The target was a MmcQ/YjbR family DNA-binding protein from Planctomycetota: MVRRLALAFPEAVESSHFDVADFRVRKKIFATIHPTGKSGALLRLGADQTSTLADSDPDTFKSAGGGVALIVQFARVGKAHYAHLIEQAWRAIAPKKALAARDARRGKT

The starting binder was a nanobody, numbered here sequentially rather than by an antibody convention: EVQLVESGGGVVQPGGSLRLSCVASRIDIRYYYIAWYRQTPGNQRDWLATISNGGSTKYADSVKGRFTVSRDNAKNTVYLQMNSLRPEDTALYYCRDILNDYWGQGTLVTVSS

A model of the two together, with the target as the first chain:
Amino acid sequence: MVRRLALAFPEAVESSHFDVADFRVRKKIFATIHPTGKSGALLRLGADQTSTLADSDPDTFKSAGGGVALIVQFARVGKAHYAHLIEQAWRAIAPKKALAARDARRGKT
Amino acid sequence: EVQLVESGGGVVQPGGSLRLSCVASRIDIRYYYIAWYRQTPGNQRDWLATISNGGSTKYADSVKGRFTVSRDNAKNTVYLQMNSLRPEDTALYYCRDILNDYWGQGTLVTVSS
């Protein structure tokens, strides 16, 4: 599920080495799957949102690295909620062309 | 698998300096986020500093102005330069790959007269 969501974004590519998967746009990472496959990191959601999620649902969400990453437990997060968060992470680093391509594919005018 | 090995810990007098090293393997630190933490007995690991992909840095207030995180991409190594050390900086220091949730083994720093 995570890999499918990540790779659906324009210009998203996977770099998988030694049971570690990361998802990038133009060499910038926006998401990972941890080696266990049970959790992963999302980047650039912002310190306030990361802190709020970790405080409100600490079994699902943890802040890492002083708020630079949100660690998500895949078995606990709702599919729609995770889809929203990973898109935010991708949008934070995606170039304008990729953003426009995503918005056009979603049928926005 | 990702491996992180810390080194450079030791005994230093108050006001002294140390540089810690974190050598990474099986990841390219240019594209990853490496953080430093420290732990005293009976306590959780405290976040100190993060170096992000692209080299941006962030620091905990307790170490701002005294500690500097940096990296040498050619050696795949992250450094923690610790200046103006105080007895309360005595701890086991860890580096962490926060994207893949790997920790090093730790290196002990003792600040004592």

The site combined nonpolar strand residues of the target, including Val20, Ile29, Leu43 and Ala64, with loops bearing Phe18, His34, Pro35 and a run of glycines from Gly65 to Gly67. The binder's CDR1 and CDR3 lay against the strands, while its CDR2 and framework hydrogen-bonded to the backbone of the glycine loop. All structures and outcomes were computer predictions, based on a model's assessment of the interface rather than on measurement. Each variant was made from the best design so far, called the template.

The edit I98Q replaced a CDR3 isoleucine that rested on target Ala64 and Gly65. Predicted affinity decreased sharply. The variant could not be placed reliably on the target, possibly because a polar amide was poorly suited to that small nonpolar surface.

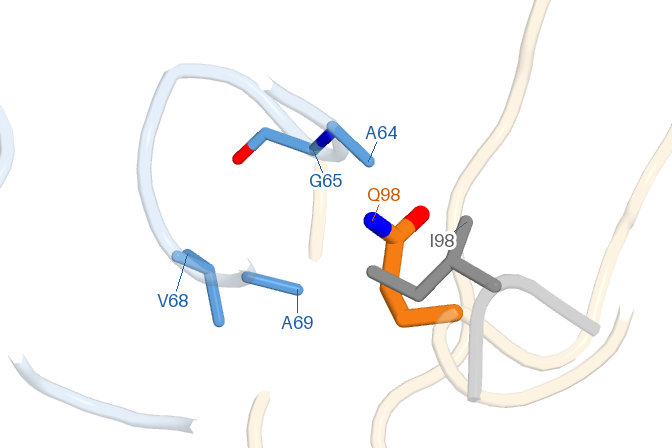
The I98Q edit near target Ala64, Gly65, Val68 and Ala69, with the old side chain in gray, the new one in orange and target residues in blue. The close-ups each come from a single predicted structure, whose polar contacts are dashed; the text counts only contacts that most of the models share.

Also in CDR3, N100L exchanged an asparagine that touched target Val20. The result was a decrease in predicted affinity, with no dependable binding geometry. Added hydrophobicity alone was apparently insufficient here.

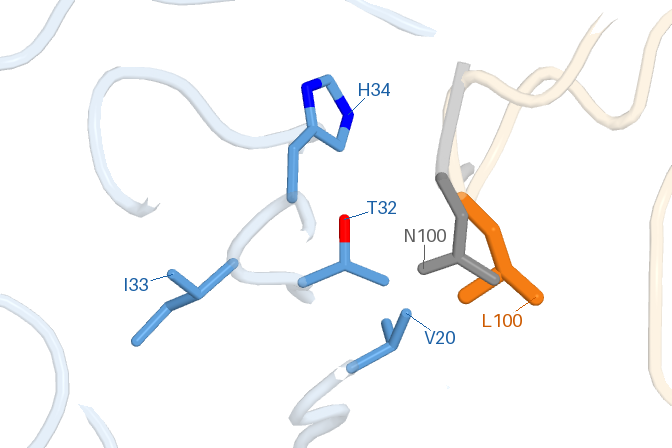
N100L beside target Val20, Thr32 and His34.

One variant combined Y31F, R96Y and N100V. In CDR1, Tyr31 had lain against target Arg24 and Lys27; in CDR3, Arg96 had grazed target Ala64 and Ile71, and Asn100 had met Val20. Predicted affinity increased, and this variant became the template. Binder Val100 reached target Val20 and Pro35, while Phe31 and Tyr96 made only marginal contacts. The backbone of binder Ile98 gained a hydrogen bond to target His34, although binder Tyr32 lost its bond to target Asp22. A better-seated CDR3 may have been responsible, but no single edit could be credited.

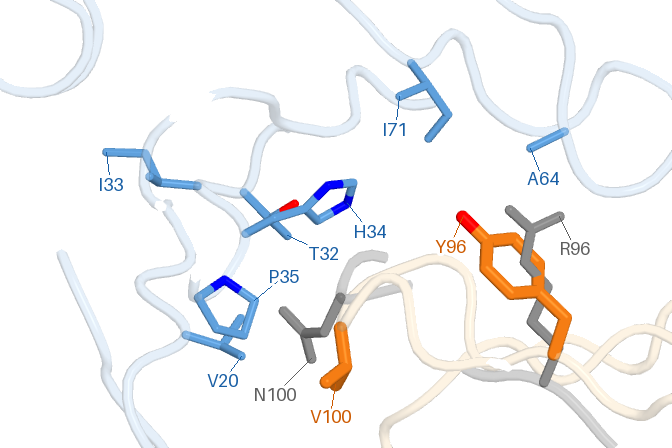
N100V and R96Y with target Val20, His34, Pro35, Ala64 and Ile71.

Y96W, I98F and V100W together enlarged three CDR3 residues, the first two lying by target Ala64 and the third on Val20 and Pro35. A large decrease in predicted affinity followed. No credible complex emerged, suggesting that the combined bulk exceeded the available room.

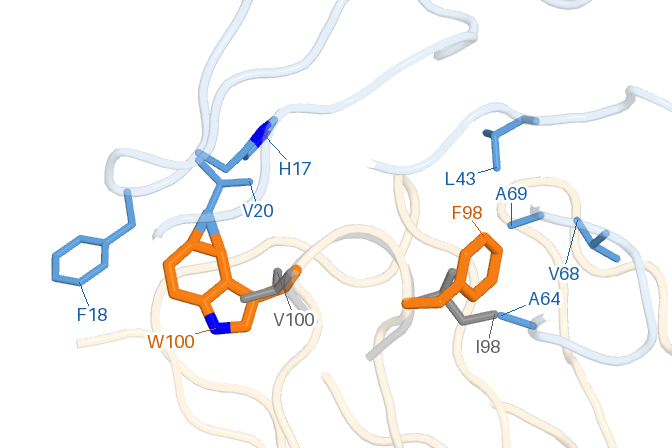
I98F and V100W among target Phe18, Val20, Leu43 and Ala64.

In CDR2, T50V replaced a threonine hydrogen-bonded to the backbone of target Gly65. Predicted affinity was essentially unchanged, and the template was kept. The similarly shaped valine lay against target Gly65 and Val68, so nonpolar contact may have offset the missing bond.

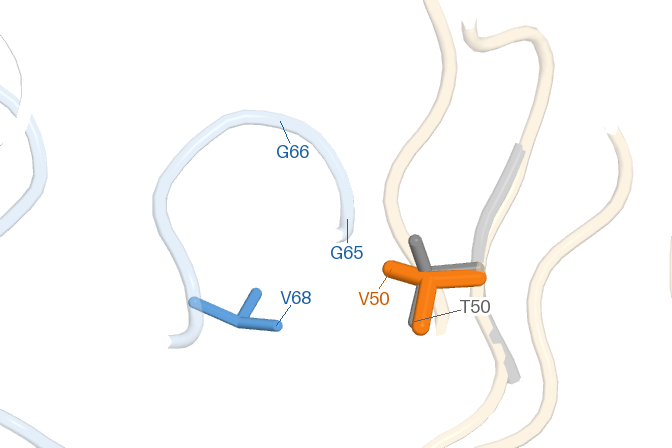
T50V next to target Gly65, Gly66 and Val68.

L99Y altered a CDR3 leucine that contacted target Thr32 and Leu43 and bonded to Thr32 through its backbone. Predicted affinity fell steeply, and the binder's placement became uncertain. One possible cause was burial of the tyrosine hydroxyl without a partner.

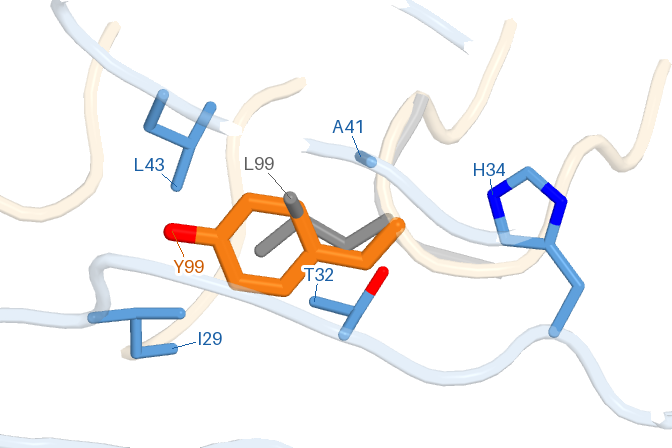
L99Y among target Ile29, Thr32 and Leu43.

L99V shortened the same leucine at target Thr32 and Leu43. This decreased predicted affinity. Valine touched target Ile29 and Thr32 but lacked the Leu43 contact and the backbone bond, and was probably too short to span the patch.

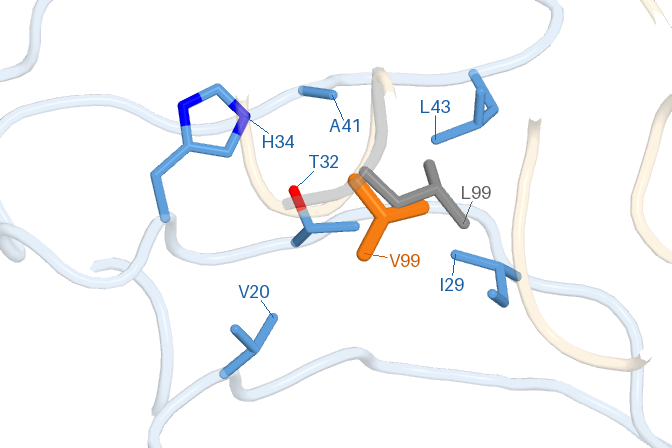
L99V with target Ile29, Thr32, Ala41 and Leu43.

Y32W and A35V in CDR1 were combined with Y96A in CDR3. The old residues had only brushed the target, at His17, at Gly65, and at Ala64 and Ile71, respectively. Predicted affinity decreased greatly, and no reliable arrangement was found. These residues may have supported the binder's own loop structure, but their effects could not be separated.

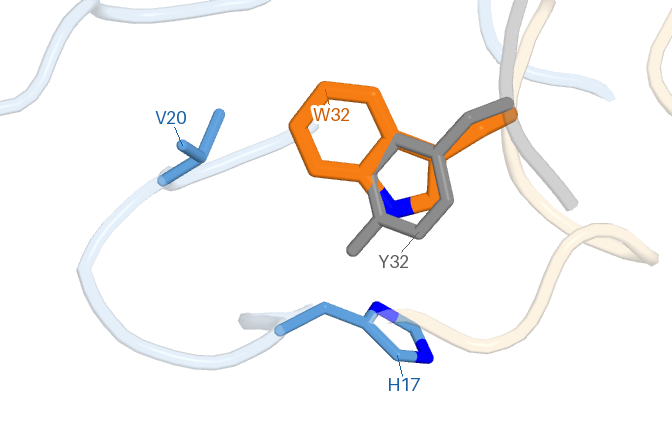
Y32W near target His17 and Val20.

Y96F, I98F and L99Q changed the CDR3 residues facing target Ala64, Thr32 and Leu43. The variant showed a large decrease in predicted affinity. Binder Phe96 had no stable contact, yet Phe98 spread from target Leu43 to Val68 and Ala69, and the Gln99 backbone bonded to target Thr32 and His34. The contacts did not explain the loss, though burying an amide may have been costly.

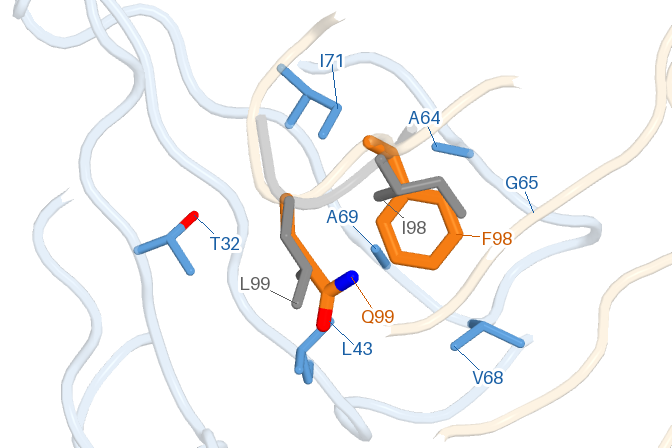
I98F and L99Q with target Thr32, Leu43, Ala64 and Val68.

L99F put a plain aromatic ring in place of the leucine on target Thr32 and Leu43. Predicted affinity increased, and the edit was carried forward. Phenylalanine kept both contacts and added target Ile29, despite losing the backbone bond, while binder Val2 and Ile27 gained contact with target Phe18. The ring probably filled the nonpolar patch more fully, without the burden of tyrosine's hydroxyl.

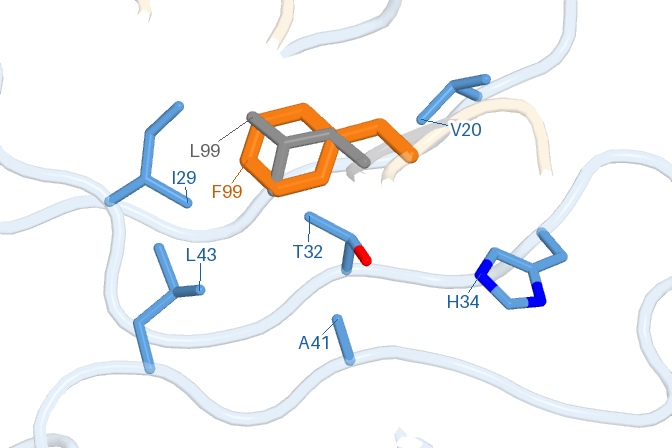
L99F among target Ile29, Thr32, Ala41 and Leu43.

N53W replaced a CDR2 asparagine that lightly touched target Ile29. There was a steep drop in predicted affinity. The complex was poorly defined, perhaps because the indole crowded the interface edge or the loop needed asparagine for its shape.

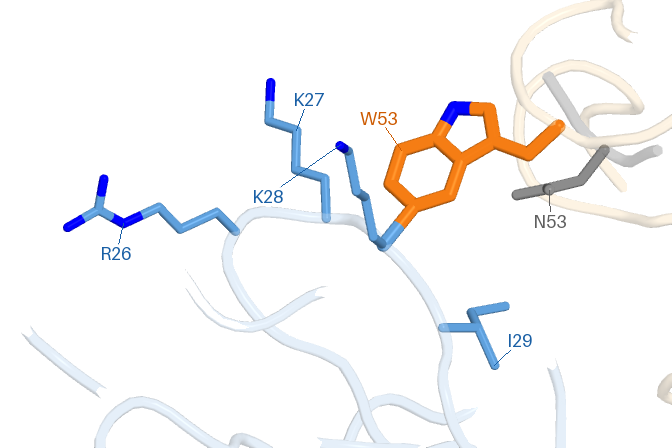
N53W beside target Arg26, Lys27, Lys28 and Ile29.

F99P substituted proline for the ring spanning target Ile29, Thr32 and Leu43. Predicted affinity decreased markedly. Proline made backbone hydrogen bonds to target Thr32 and His34 but packed only against Leu43, and the CDR1 contacts shifted. The bonds apparently could not compensate for reduced packing and a constrained backbone.

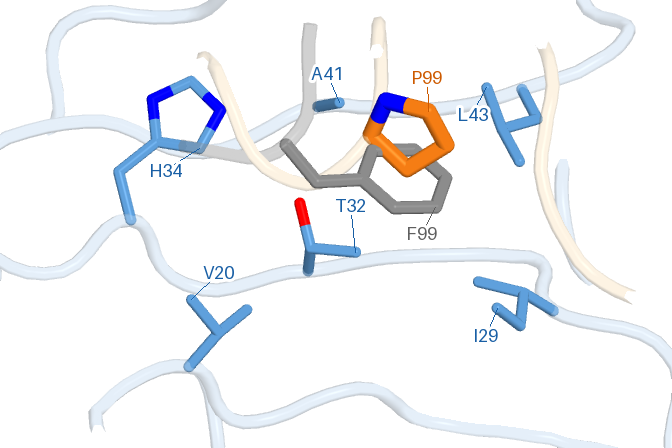
F99P with target Ile29, Thr32, His34 and Leu43.

In CDR2, K58L removed a lysine bonded to the backbone of target Gly66. Predicted affinity held about level, so the template stayed. Leucine only skimmed target Gly65, Gly66 and Val68, suggesting that the lysine's bond had contributed little, as is common where water competes.

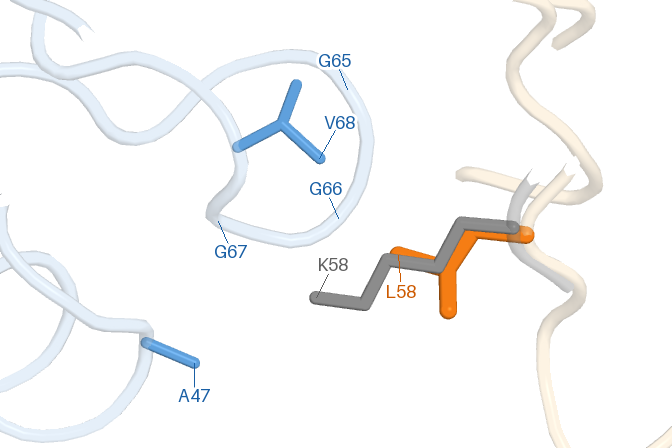
K58L along target Gly65, Gly66, Gly67 and Val68.

I98D introduced a charge at the isoleucine that touched target Ala64 and bonded through its backbone to His34. Predicted affinity dropped greatly, leaving no trustworthy bound structure. As with glutamine, a polar group was probably hard to strip of water at this surface.

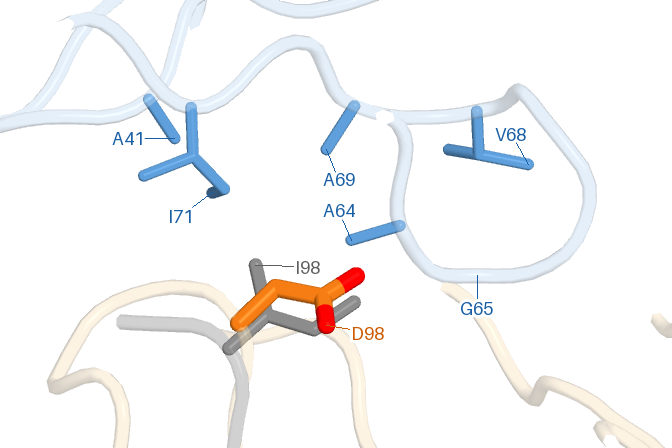
I98D near target Ala64, Gly65, Ala69 and Ile71.

N53T placed a small, branched residue where the CDR2 asparagine had grazed target Ile29. The decrease in predicted affinity was large. Threonine made no lasting target contact, and the minor shifts elsewhere offered no clear explanation. Taken with N53W, this hinted at a role for asparagine in loop conformation.

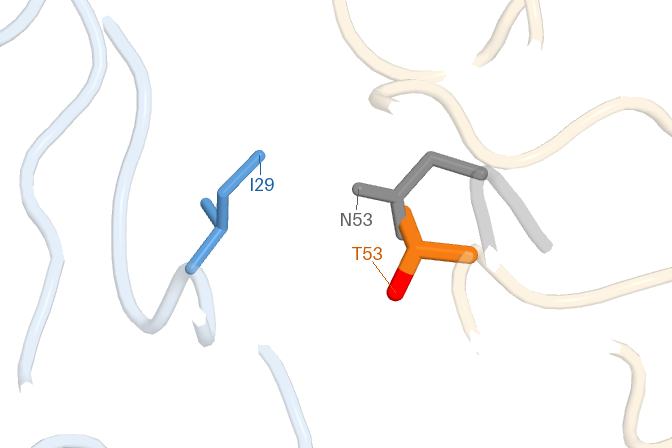
N53T and target Ile29.

V100M lengthened a CDR3 valine that, in this template, only just reached target Val20, His34 and Pro35. Predicted affinity rose, making this variant the new template. Methionine settled against target Val20 and Pro35. Its flexible, unbranched chain may have fitted where branched leucine had not, although leucine was tried in an earlier template.

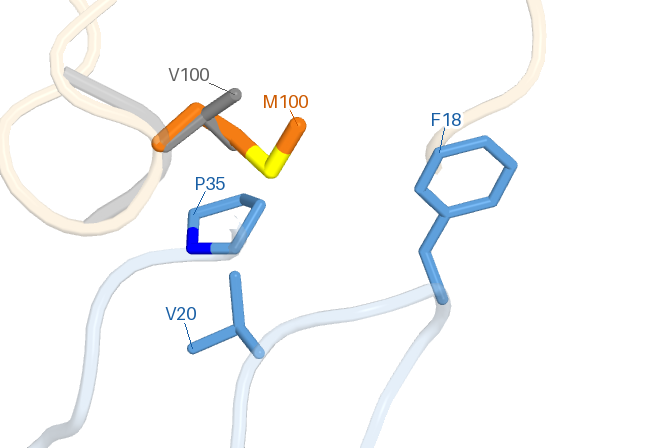
V100M with target Phe18, Val20 and Pro35.

F31Y, F99L and M100N restored three starting residues. Binder Phe31 had rested on target His17, Phe99 on Ile29, Thr32 and Leu43, and Met100 on Val20 and Pro35. Predicted affinity decreased sharply. Binder Tyr31 made only glancing contacts, Leu99 missed target Ile29, and Asn100 missed target Pro35. Contacts with target Phe18, Gly65 and Val68 also thinned, consistent with a generally looser interface.

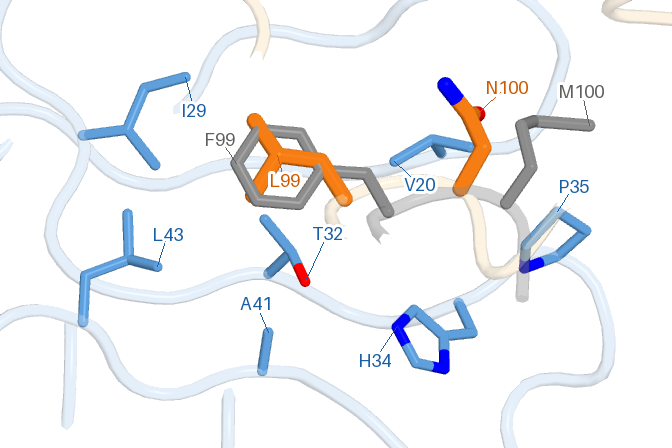
F99L and M100N among target Val20, Ile29, Pro35 and Leu43.

F99L alone removed the ring from target Ile29, Thr32 and Leu43. Predicted affinity decreased, though less than with all three reversions. Leucine retained only target Thr32, and binder Tyr33 lost target Val68. This supported a packing role for the ring and implied that one or both of the other reversions had added to the loss.

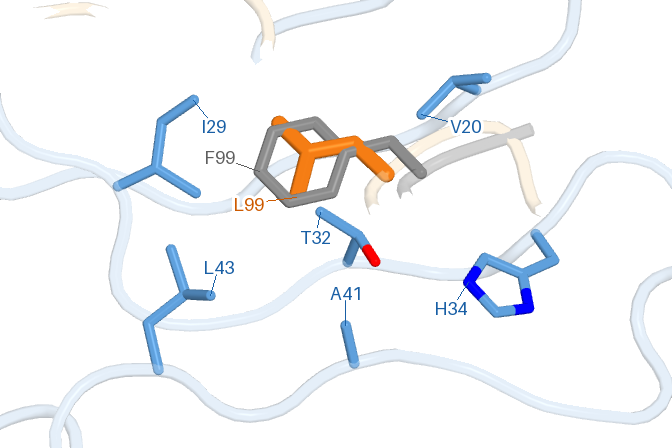
F99L beside target Ile29, Thr32 and Leu43.

The best design carried Y31F, R96Y, L99F and N100M, with a confidently modelled interface and a predicted affinity far above that of the start: EVQLVESGGGVVQPGGSLRLSCVASRIDIRFYYIAWYRQTPGNQRDWLATISNGGSTKYADSVKGRFTVSRDNAKNTVYLQMNSLRPEDTALYYCYDIFMDYWGQGTLVTVSS

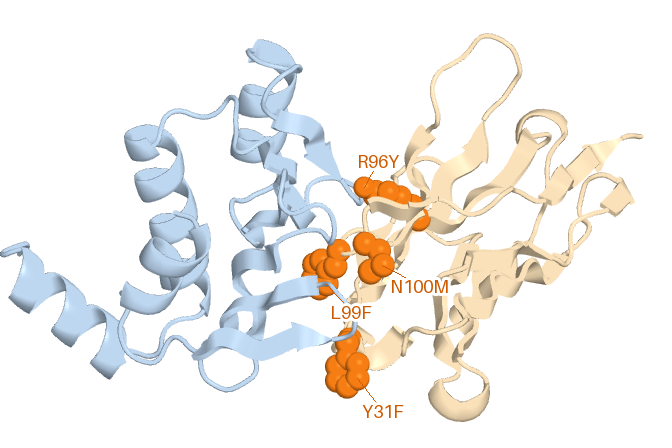
The whole final complex, with the target in pale blue, the binder in pale orange and the side chains that differ from the start as orange spheres.

Against this target, the predictions favored a closely fitted, nonpolar CDR3: isoleucine at binder position 98 against target Ala64, phenylalanine at 99 across target Ile29, Thr32 and Leu43, and methionine at 100 on target Val20 and Pro35. Around this core, CDR1 engaged target His17, Phe18, Leu43 and Val68, while binder Tyr37, Trp47, Thr50 and Lys58 bonded to the backbone of the target's glycine loop. Binder positions 50 and 58 each tolerated a nonpolar replacement, and Phe31 and Tyr96 were favored only as part of a group. In the binder, the predictions argued against polar or charged residues at 98, tyrosine, proline or smaller aliphatic residues at 99, leucine at 100, enlarging several CDR3 residues at once, and replacing Asn53.